The target was region 4 of sigma-70 from Pseudonocardia.

Target sequence: MSQSEEPAVRALRELREQLAATIGDLETAAERLAELAELRTAGRSWSEIVLDEDRPLIVETITQALDDLGAVGSRFRREEARALHQEEMSISRIGQLFGVSRQRISALIHGGPPADRPVRAPAGDDG

Starting minibinder sequence: SIDVTKLSDEELNAVLAQAFSDLTWAWSDVELAGGGEAERAKRAYRRAAREFLRVMFEWLERRR

Predicted complex (target, then binder):
Amino acid sequence: MSQSEEPAVRALRELREQLAATIGDLETAAERLAELAELRTAGRSWSEIVLDEDRPLIVETITQALDDLGAVGSRFRREEARALHQEEMSISRIGQLFGVSRQRISALIHGGPPADRPVRAPAGDDG
Amino acid sequence: SIDVTKLSDEELNAVLAQAFSDLTWAWSDVELAGGGEAERAKRAYRRAAREFLRVMFEWLERRR
């Protein structure tokens, strides 16, 4: 049986997958926008174009892709910071690496969801 | 806004990296915001998202 994946490694893999998905979604949105532009150039009114637009709307699709990327990216940053801190890098040093204040790093490490590692903890620390 | 179509590839990559960073920090702020800060965090996220989208579409265009 494969070992449980470290939270930072899982978050990294999920970010790689999300980047690929986001690129695909944005390329699809660009193609849909080009199609709308062709309809307009061919003489369709904007009201006809908007009323005939397939659901979900292009704007909704783009918005969701960006939300997903932001969320997965934020989670990766949080798990990366937690991993560095577990390796005993100070919050101040982590802030220097990320180019943000130590207060933001502290909030990131302590203010987000639990690490999703309930099974593995240092000697007797479950969390 | 900066006209990203005039940037070199290296400059565009740097701007994209910064826009991605801004997007993810803005999302973190939305997740952590409470009470009266929630709407400000959402507006900041929307601005970061618009900027990221603008830069990302130029980056994708150059790939094709």

All structures and changes in binding described here were predicted by computation, and none was measured experimentally.

W27R, when placed in the starting design, seemed inconsequential for predicted binding. In the binder's first helix, W27 had rested against target residues D67, G70, A71 and S74. Arginine still covered G70, A71 and S74, and it formed a salt bridge with D67 and a hydrogen bond to that residue's backbone. Elsewhere, binder F20 reached target L15, while binder S21 and E31 gained hydrogen bonds to target R77 and S74, respectively. The new polar contacts may only have compensated for the loss of the broad indole ring. W27 was retained.

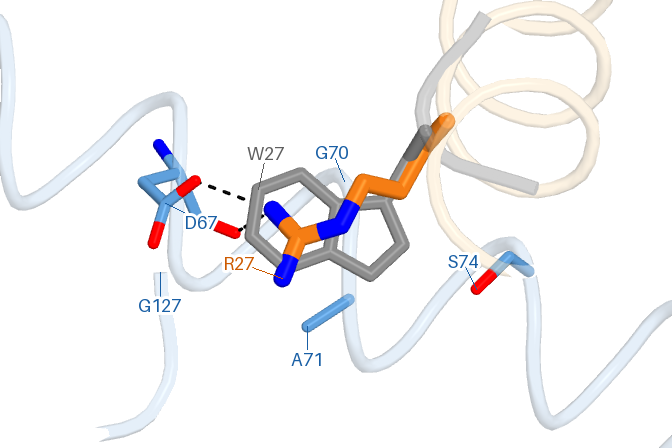
Close-up of W27R, with the old side chain in gray, the new one in orange and target residues, including D67, G70, A71 and S74, in blue. In every panel, a dashed line is a polar contact in that particular model; a bond that most other predictions lack is treated as absent in the text.

With S21Y in place, the target was predicted to be engaged about as well as by the starting design. The serine, on the first helix, had only grazed target R77, whereas the tyrosine lay against it. Binder F20, L53 and W59 also picked up contacts with target L15, L26 and I23, respectively. The site evidently had room for a ring, but the added packing brought no clear benefit, and the starting design remained the current lead.

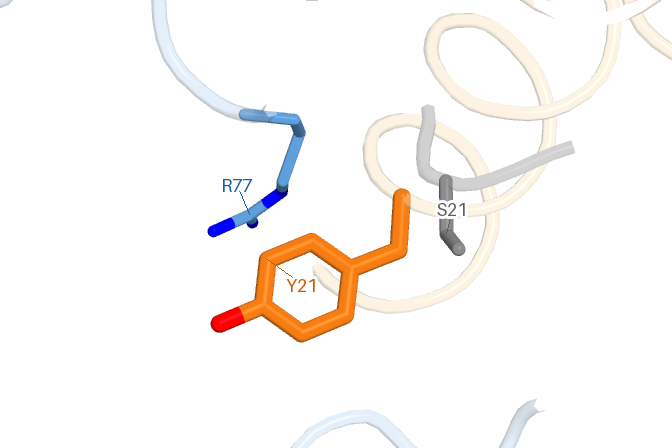
The S21Y swap beside target R77.

The M56K mutant's predicted affinity sank far below that of the current lead. M56, on the second helix, had packed against target I23 and L26, and with lysine there the binder could not be placed reliably on the target. Lysine resembles methionine in length and flexibility but ends in a charge, which would presumably be costly to bury against two aliphatic side chains. The swap was discarded.

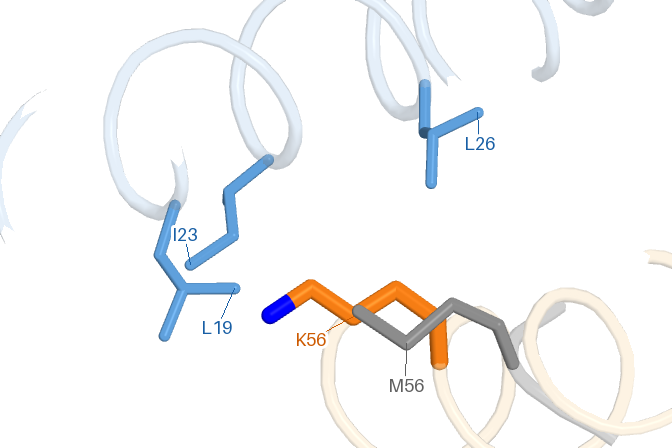
The M56K swap with target L19, I23 and L26.

Carrying S21D, the binder formed a modelled interaction with the target that was much stronger than that of the current lead. Where serine had scarcely reached target R77, aspartate made a salt bridge with it. Binder F20 also gained a contact with target L15, although this had appeared in earlier mutants without any improvement. The likelier source of the gain was therefore the negative charge next to the arginine, something neither serine nor tyrosine offered. The S21D mutant became the current lead.

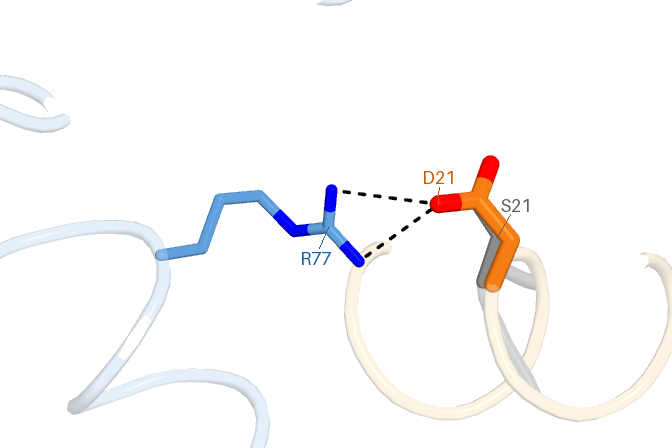
The S21D swap beside target R77.

Predicted binding after S28Y was sharply reduced relative to the current lead. S28, on the first helix, had made a hydrogen bond to target S74, and the tyrosine mutant yielded no dependable bound structure. A serine hydrogen bond requires the two surfaces to approach closely, so the large ring probably had no room. The swap was not kept.

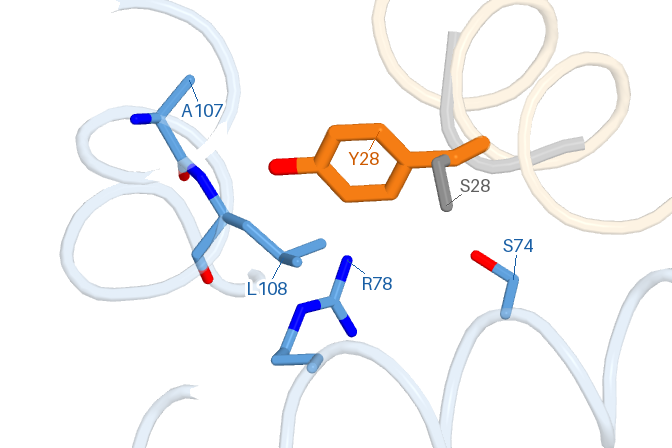
The S28Y swap with target S74, R78, A107 and L108.

L60Y, when placed in the current lead, appeared highly unfavorable to computed binding. Near the end of the second helix, L60 had nestled against target I23, L26 and E27. No convincing complex emerged with tyrosine, so its contacts could not be assessed. A longer, rigid side chain tipped with a hydroxyl may have fitted poorly on a patch that accommodated leucine, and L60 stayed.

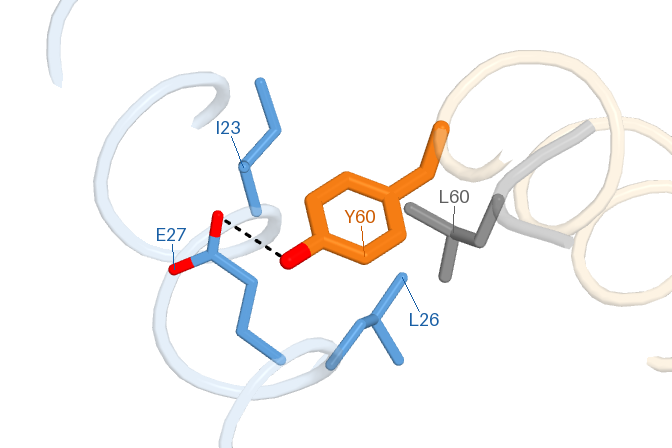
The L60Y swap with target I23, L26 and E27.

With K42R in place, the target was expected to be bound about as well as by the current lead. Neither lysine nor arginine made a lasting contact with the target from this position in the second helix. A neutral result was consistent with exchanging one positive side chain for another outside the contact surface, and the swap was not adopted.

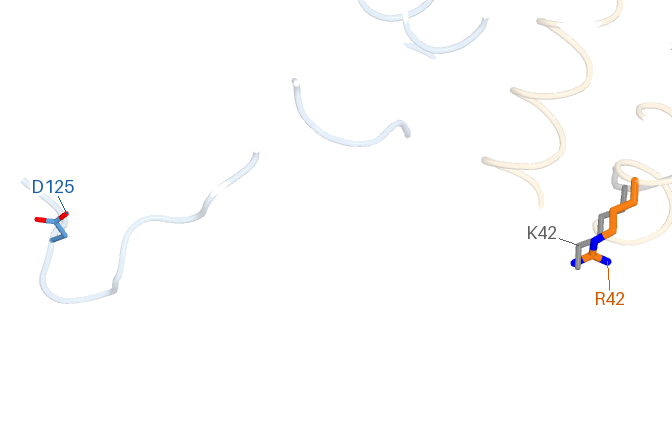
The K42R swap with target D125.

The D29W mutant's computed affinity fell below that of the current lead. D29, on the first helix, had formed a salt bridge with target R104, and tryptophan packed against that arginine instead. Binder W25 and L32 gained contacts with target I105 and L108, respectively. However, binder S28 lost its hydrogen bond to target S74, and binder Y45 lost those to the backbone of target L66 and D67. The extra packing apparently did not repay the lost polar interactions, and D29 was retained.

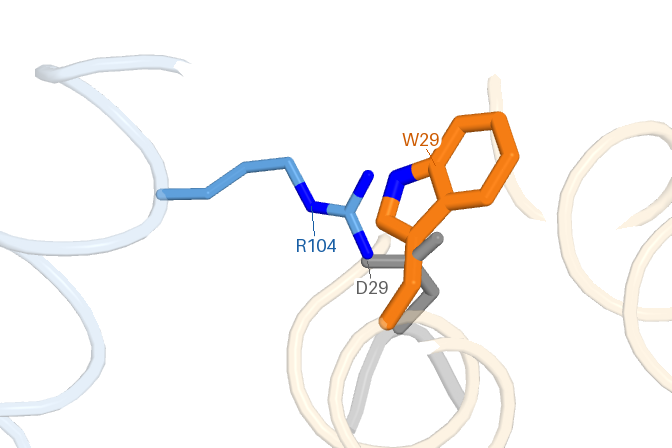
The D29W swap beside target R104.

Carrying D29N, the binder formed an interaction predicted to be far weaker than that of the current lead. Asparagine kept nearly the shape of aspartate and still made a hydrogen bond to target R104, but it could not form the salt bridge. Both neutral replacements thus pointed to the charge as the important feature of position 29. Tryptophan may have suffered less because its packing offered partial compensation. The current lead was unchanged.

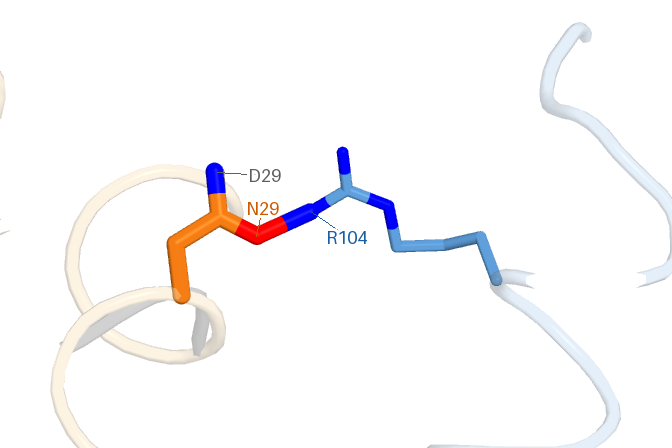
The D29N swap beside target R104.

Modelled binding after F57W was reduced compared with the current lead. On the second helix, F57 had made only glancing contact with target L26, A30 and I62. Tryptophan settled more firmly on L26 and A30, but binder M56 lost its contact with target L26, and binder L60 lost its contact with target E27. The larger ring may have improved its own packing at its neighbors' expense, and it was not carried forward.

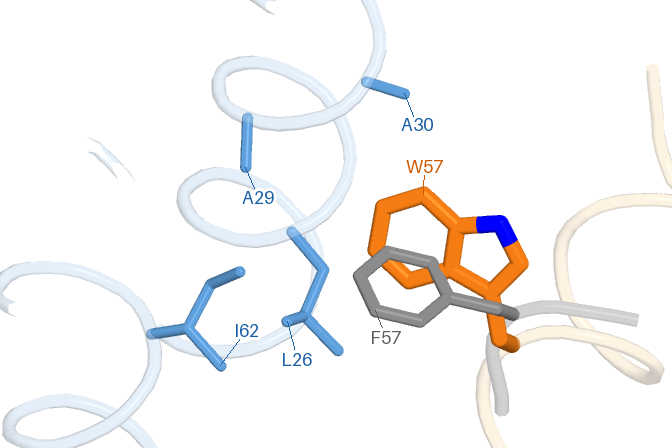
The F57W swap with target L26, A29, A30 and I62.

E31L, introduced into the current lead, seemed strongly unfavorable to predicted binding. E31, on the first helix, had been paired with target R78 in a salt bridge, and the leucine mutant had no well-defined position on the target. A hydrocarbon side chain could offer the arginine neither a countercharge nor a hydrogen bond, which plausibly accounted for the loss. E31 was kept.

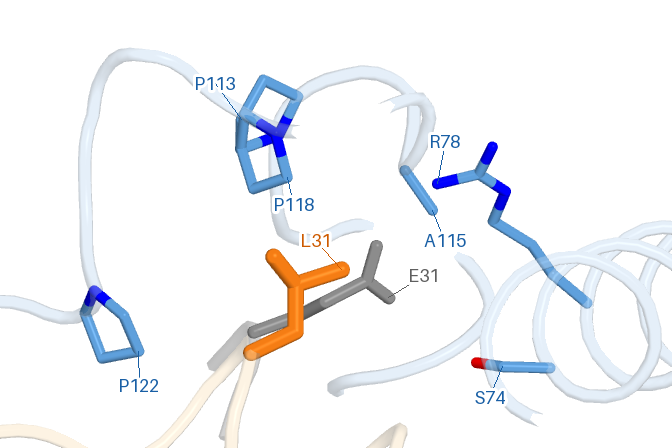
The E31L swap with nearby target residues, including S74, R78 and P113.

With D21E in place, the target was engaged in the model about as well as by the current lead. Aspartate had formed a salt bridge with target R77, whereas the longer glutamate only brushed it. Because the advantage survived, a negative charge near R77 may have mattered more than a precisely formed ion pair. The current lead kept D21.

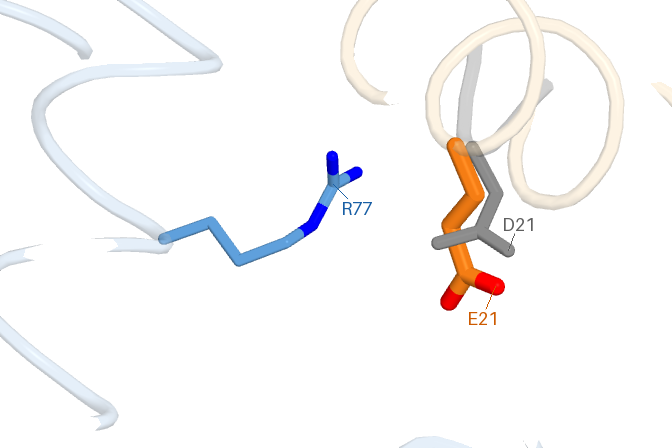
The D21E swap beside target R77.

The Y45L mutant's expected affinity dropped far below that of the current lead. From the second helix, Y45 had leaned on target D67 and made hydrogen bonds to its side chain and to the backbone of target L66 and D67. Leucine gave no trustworthy bound arrangement. Being shorter and lacking both the ring and the hydroxyl, it probably could not replace those interactions, and the swap was dropped.

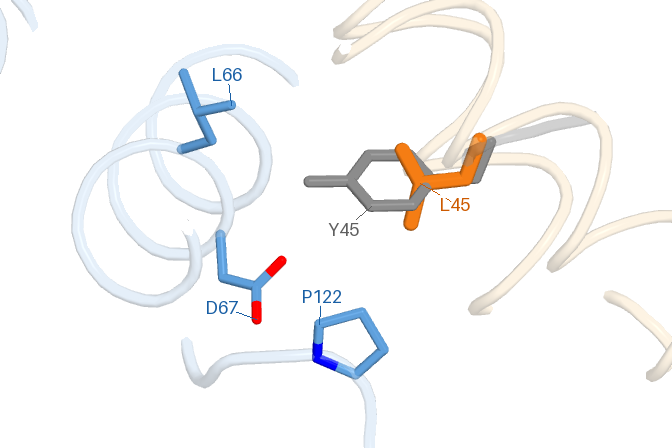
The Y45L swap with target L66, D67 and P122.

Carrying L23V, the binder formed a computed interaction much weaker than that of the current lead. L23, on the first helix, had covered target L69 and G70, and the valine mutant's binding mode was left unresolved. Valine is also hydrophobic, but it may have been too short to reach the surface around the glycine, and its branching next to the backbone is less favorable in a helix. L23 remained.

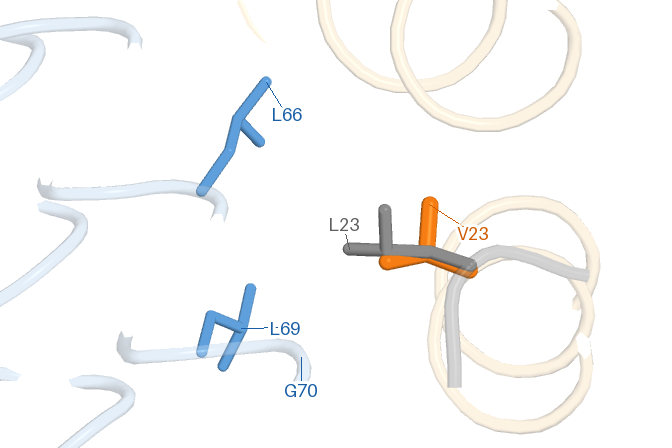
The L23V swap with target L66, L69 and G70.

Predicted binding after S28T was improved over the current lead. Threonine preserved the hydrogen bond that serine had made to target S74, while binder Y45 lost its bond to the backbone of target D67. These contacts did not explain the gain. One possibility was that the added methyl group filled a small space that could not hold a tyrosine ring. This mutant, bearing S21D+S28T, became the current lead.

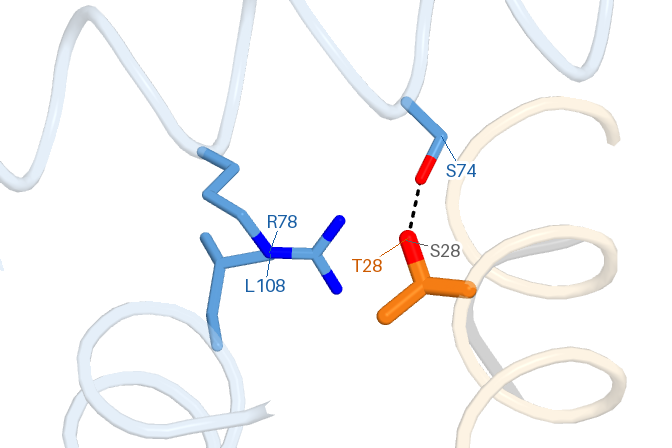
The S28T swap with target S74, R78 and L108.

K42R, when placed in this updated lead, again seemed inconsequential for modelled binding. Position 42 made no persistent contact with the target before or after the swap. Binder Y45 regained its hydrogen bond to the backbone of target D67 without evident benefit, suggesting that this particular bond contributed little. K42 was retained.

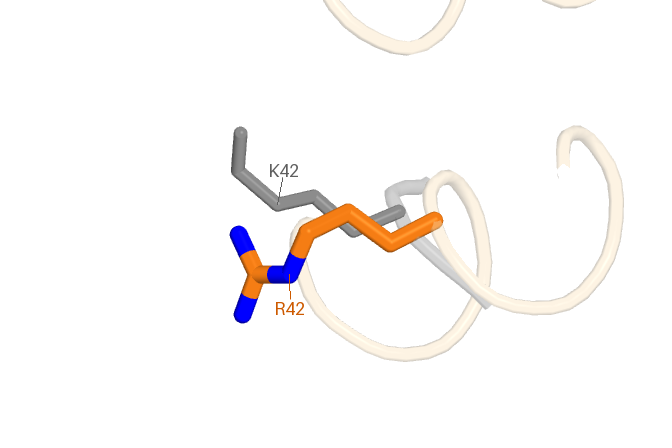
The K42R swap, with no target residue near enough to be shown.

With F57D in place, the target was predicted to be engaged far less well than by the current lead. In that design F57 had rested on target L26, and with aspartate no reliable complex was obtained. The swap probably both removed hydrophobic cover and put a charge beside a nonpolar patch. That would fit its heavier penalty relative to tryptophan, which was bulkier but still hydrophobic. F57 stayed.

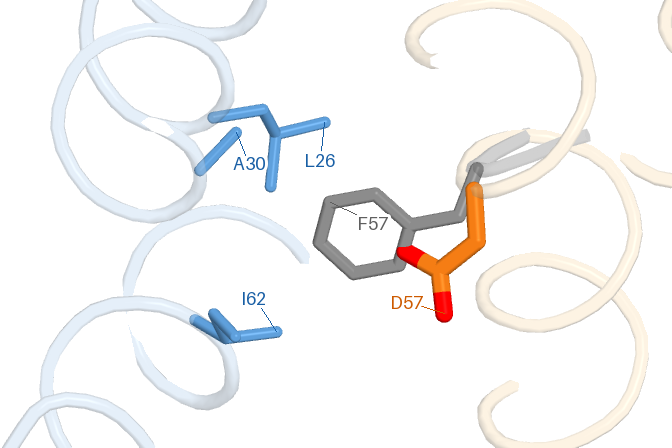
The F57D swap with target L26, A30 and I62.

The A26G mutant's predicted affinity rose above that of the current lead. Neither alanine nor glycine touched the target consistently from this position in the first helix. Elsewhere, binder F57 gained packing against target I62, and binder Y45 lost its hydrogen bond to the backbone of target L66. Glycine usually destabilizes a helix, and no direct contact explained the improvement, although removing the methyl group may have let the binder's helices settle a little differently. The swap was carried forward with S21D+S28T.

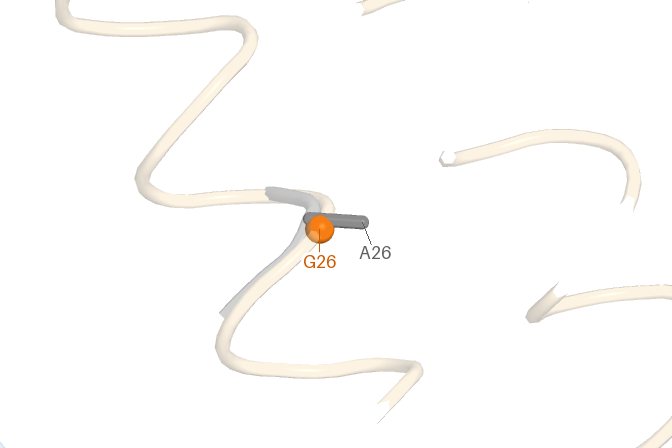
The A26G swap, with no target residue near enough to be shown.

Carrying F52L, the binder formed a modelled interaction weaker than that of the current lead. F52, on the second helix, had pressed against target L66 and L69, which leucine hardly reached, and binder M56 also lost its contact with target I23. In exchange, binder Y45 regained its hydrogen bond to the backbone of target L66 and its packing against target D67, and binder R46 formed a salt bridge with that aspartate. These additions apparently could not offset the looser hydrophobic packing, and F52 was kept.

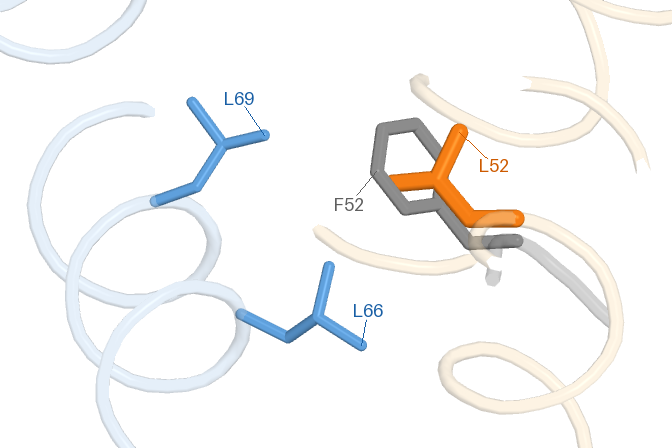
The F52L swap with target L66 and L69.

The best design overall carried S21D+S28T+A26G. It was predicted to bind far better than the starting design, and its interface was modelled with confidence.

Final minibinder sequence: SIDVTKLSDEELNAVLAQAFDDLTWGWTDVELAGGGEAERAKRAYRRAAREFLRVMFEWLERRR

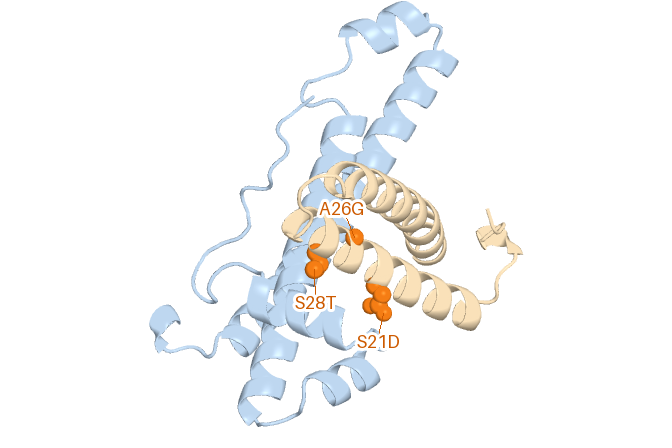
The whole final complex, with the target in pale blue, the binder in pale orange and the side chains that differ from the start as orange spheres.

Taken together, the predictions favored a binder that met the target's arginines with acidic side chains from its first helix: aspartate or glutamate at 21 near R77, D29 opposite R104, and E31 opposite R78. Position 28 was best served by a small hydroxyl-bearing residue facing target S74, with threonine ahead of serine. Glycine was preferred to alanine at 26 for unclear reasons, while positions 27 and 42 tolerated arginine. Binder F20, T24, W25 and L32 also lined the interface, with W25 spanning target R77, V100, R104 and L108, but their preferences were not tested.

The predictions also favored closely fitted hydrophobic side chains, with binder L23 and F52 over the patch formed by target L66, L69 and G70, and binder M56, F57 and L60, alongside the untested L53, over target I23, L26 and I62. Tyrosine at binder position 45 supplied a hydrogen bond to the side chain of target D67 that persisted as its backbone bonds came and went. The changes to avoid, according to the model, were removing the charge at 29 or 31, introducing one at 56 or 57, shortening the side chain at 23, 45 or 52, and placing a bulkier aromatic residue at 28, 57 or 60.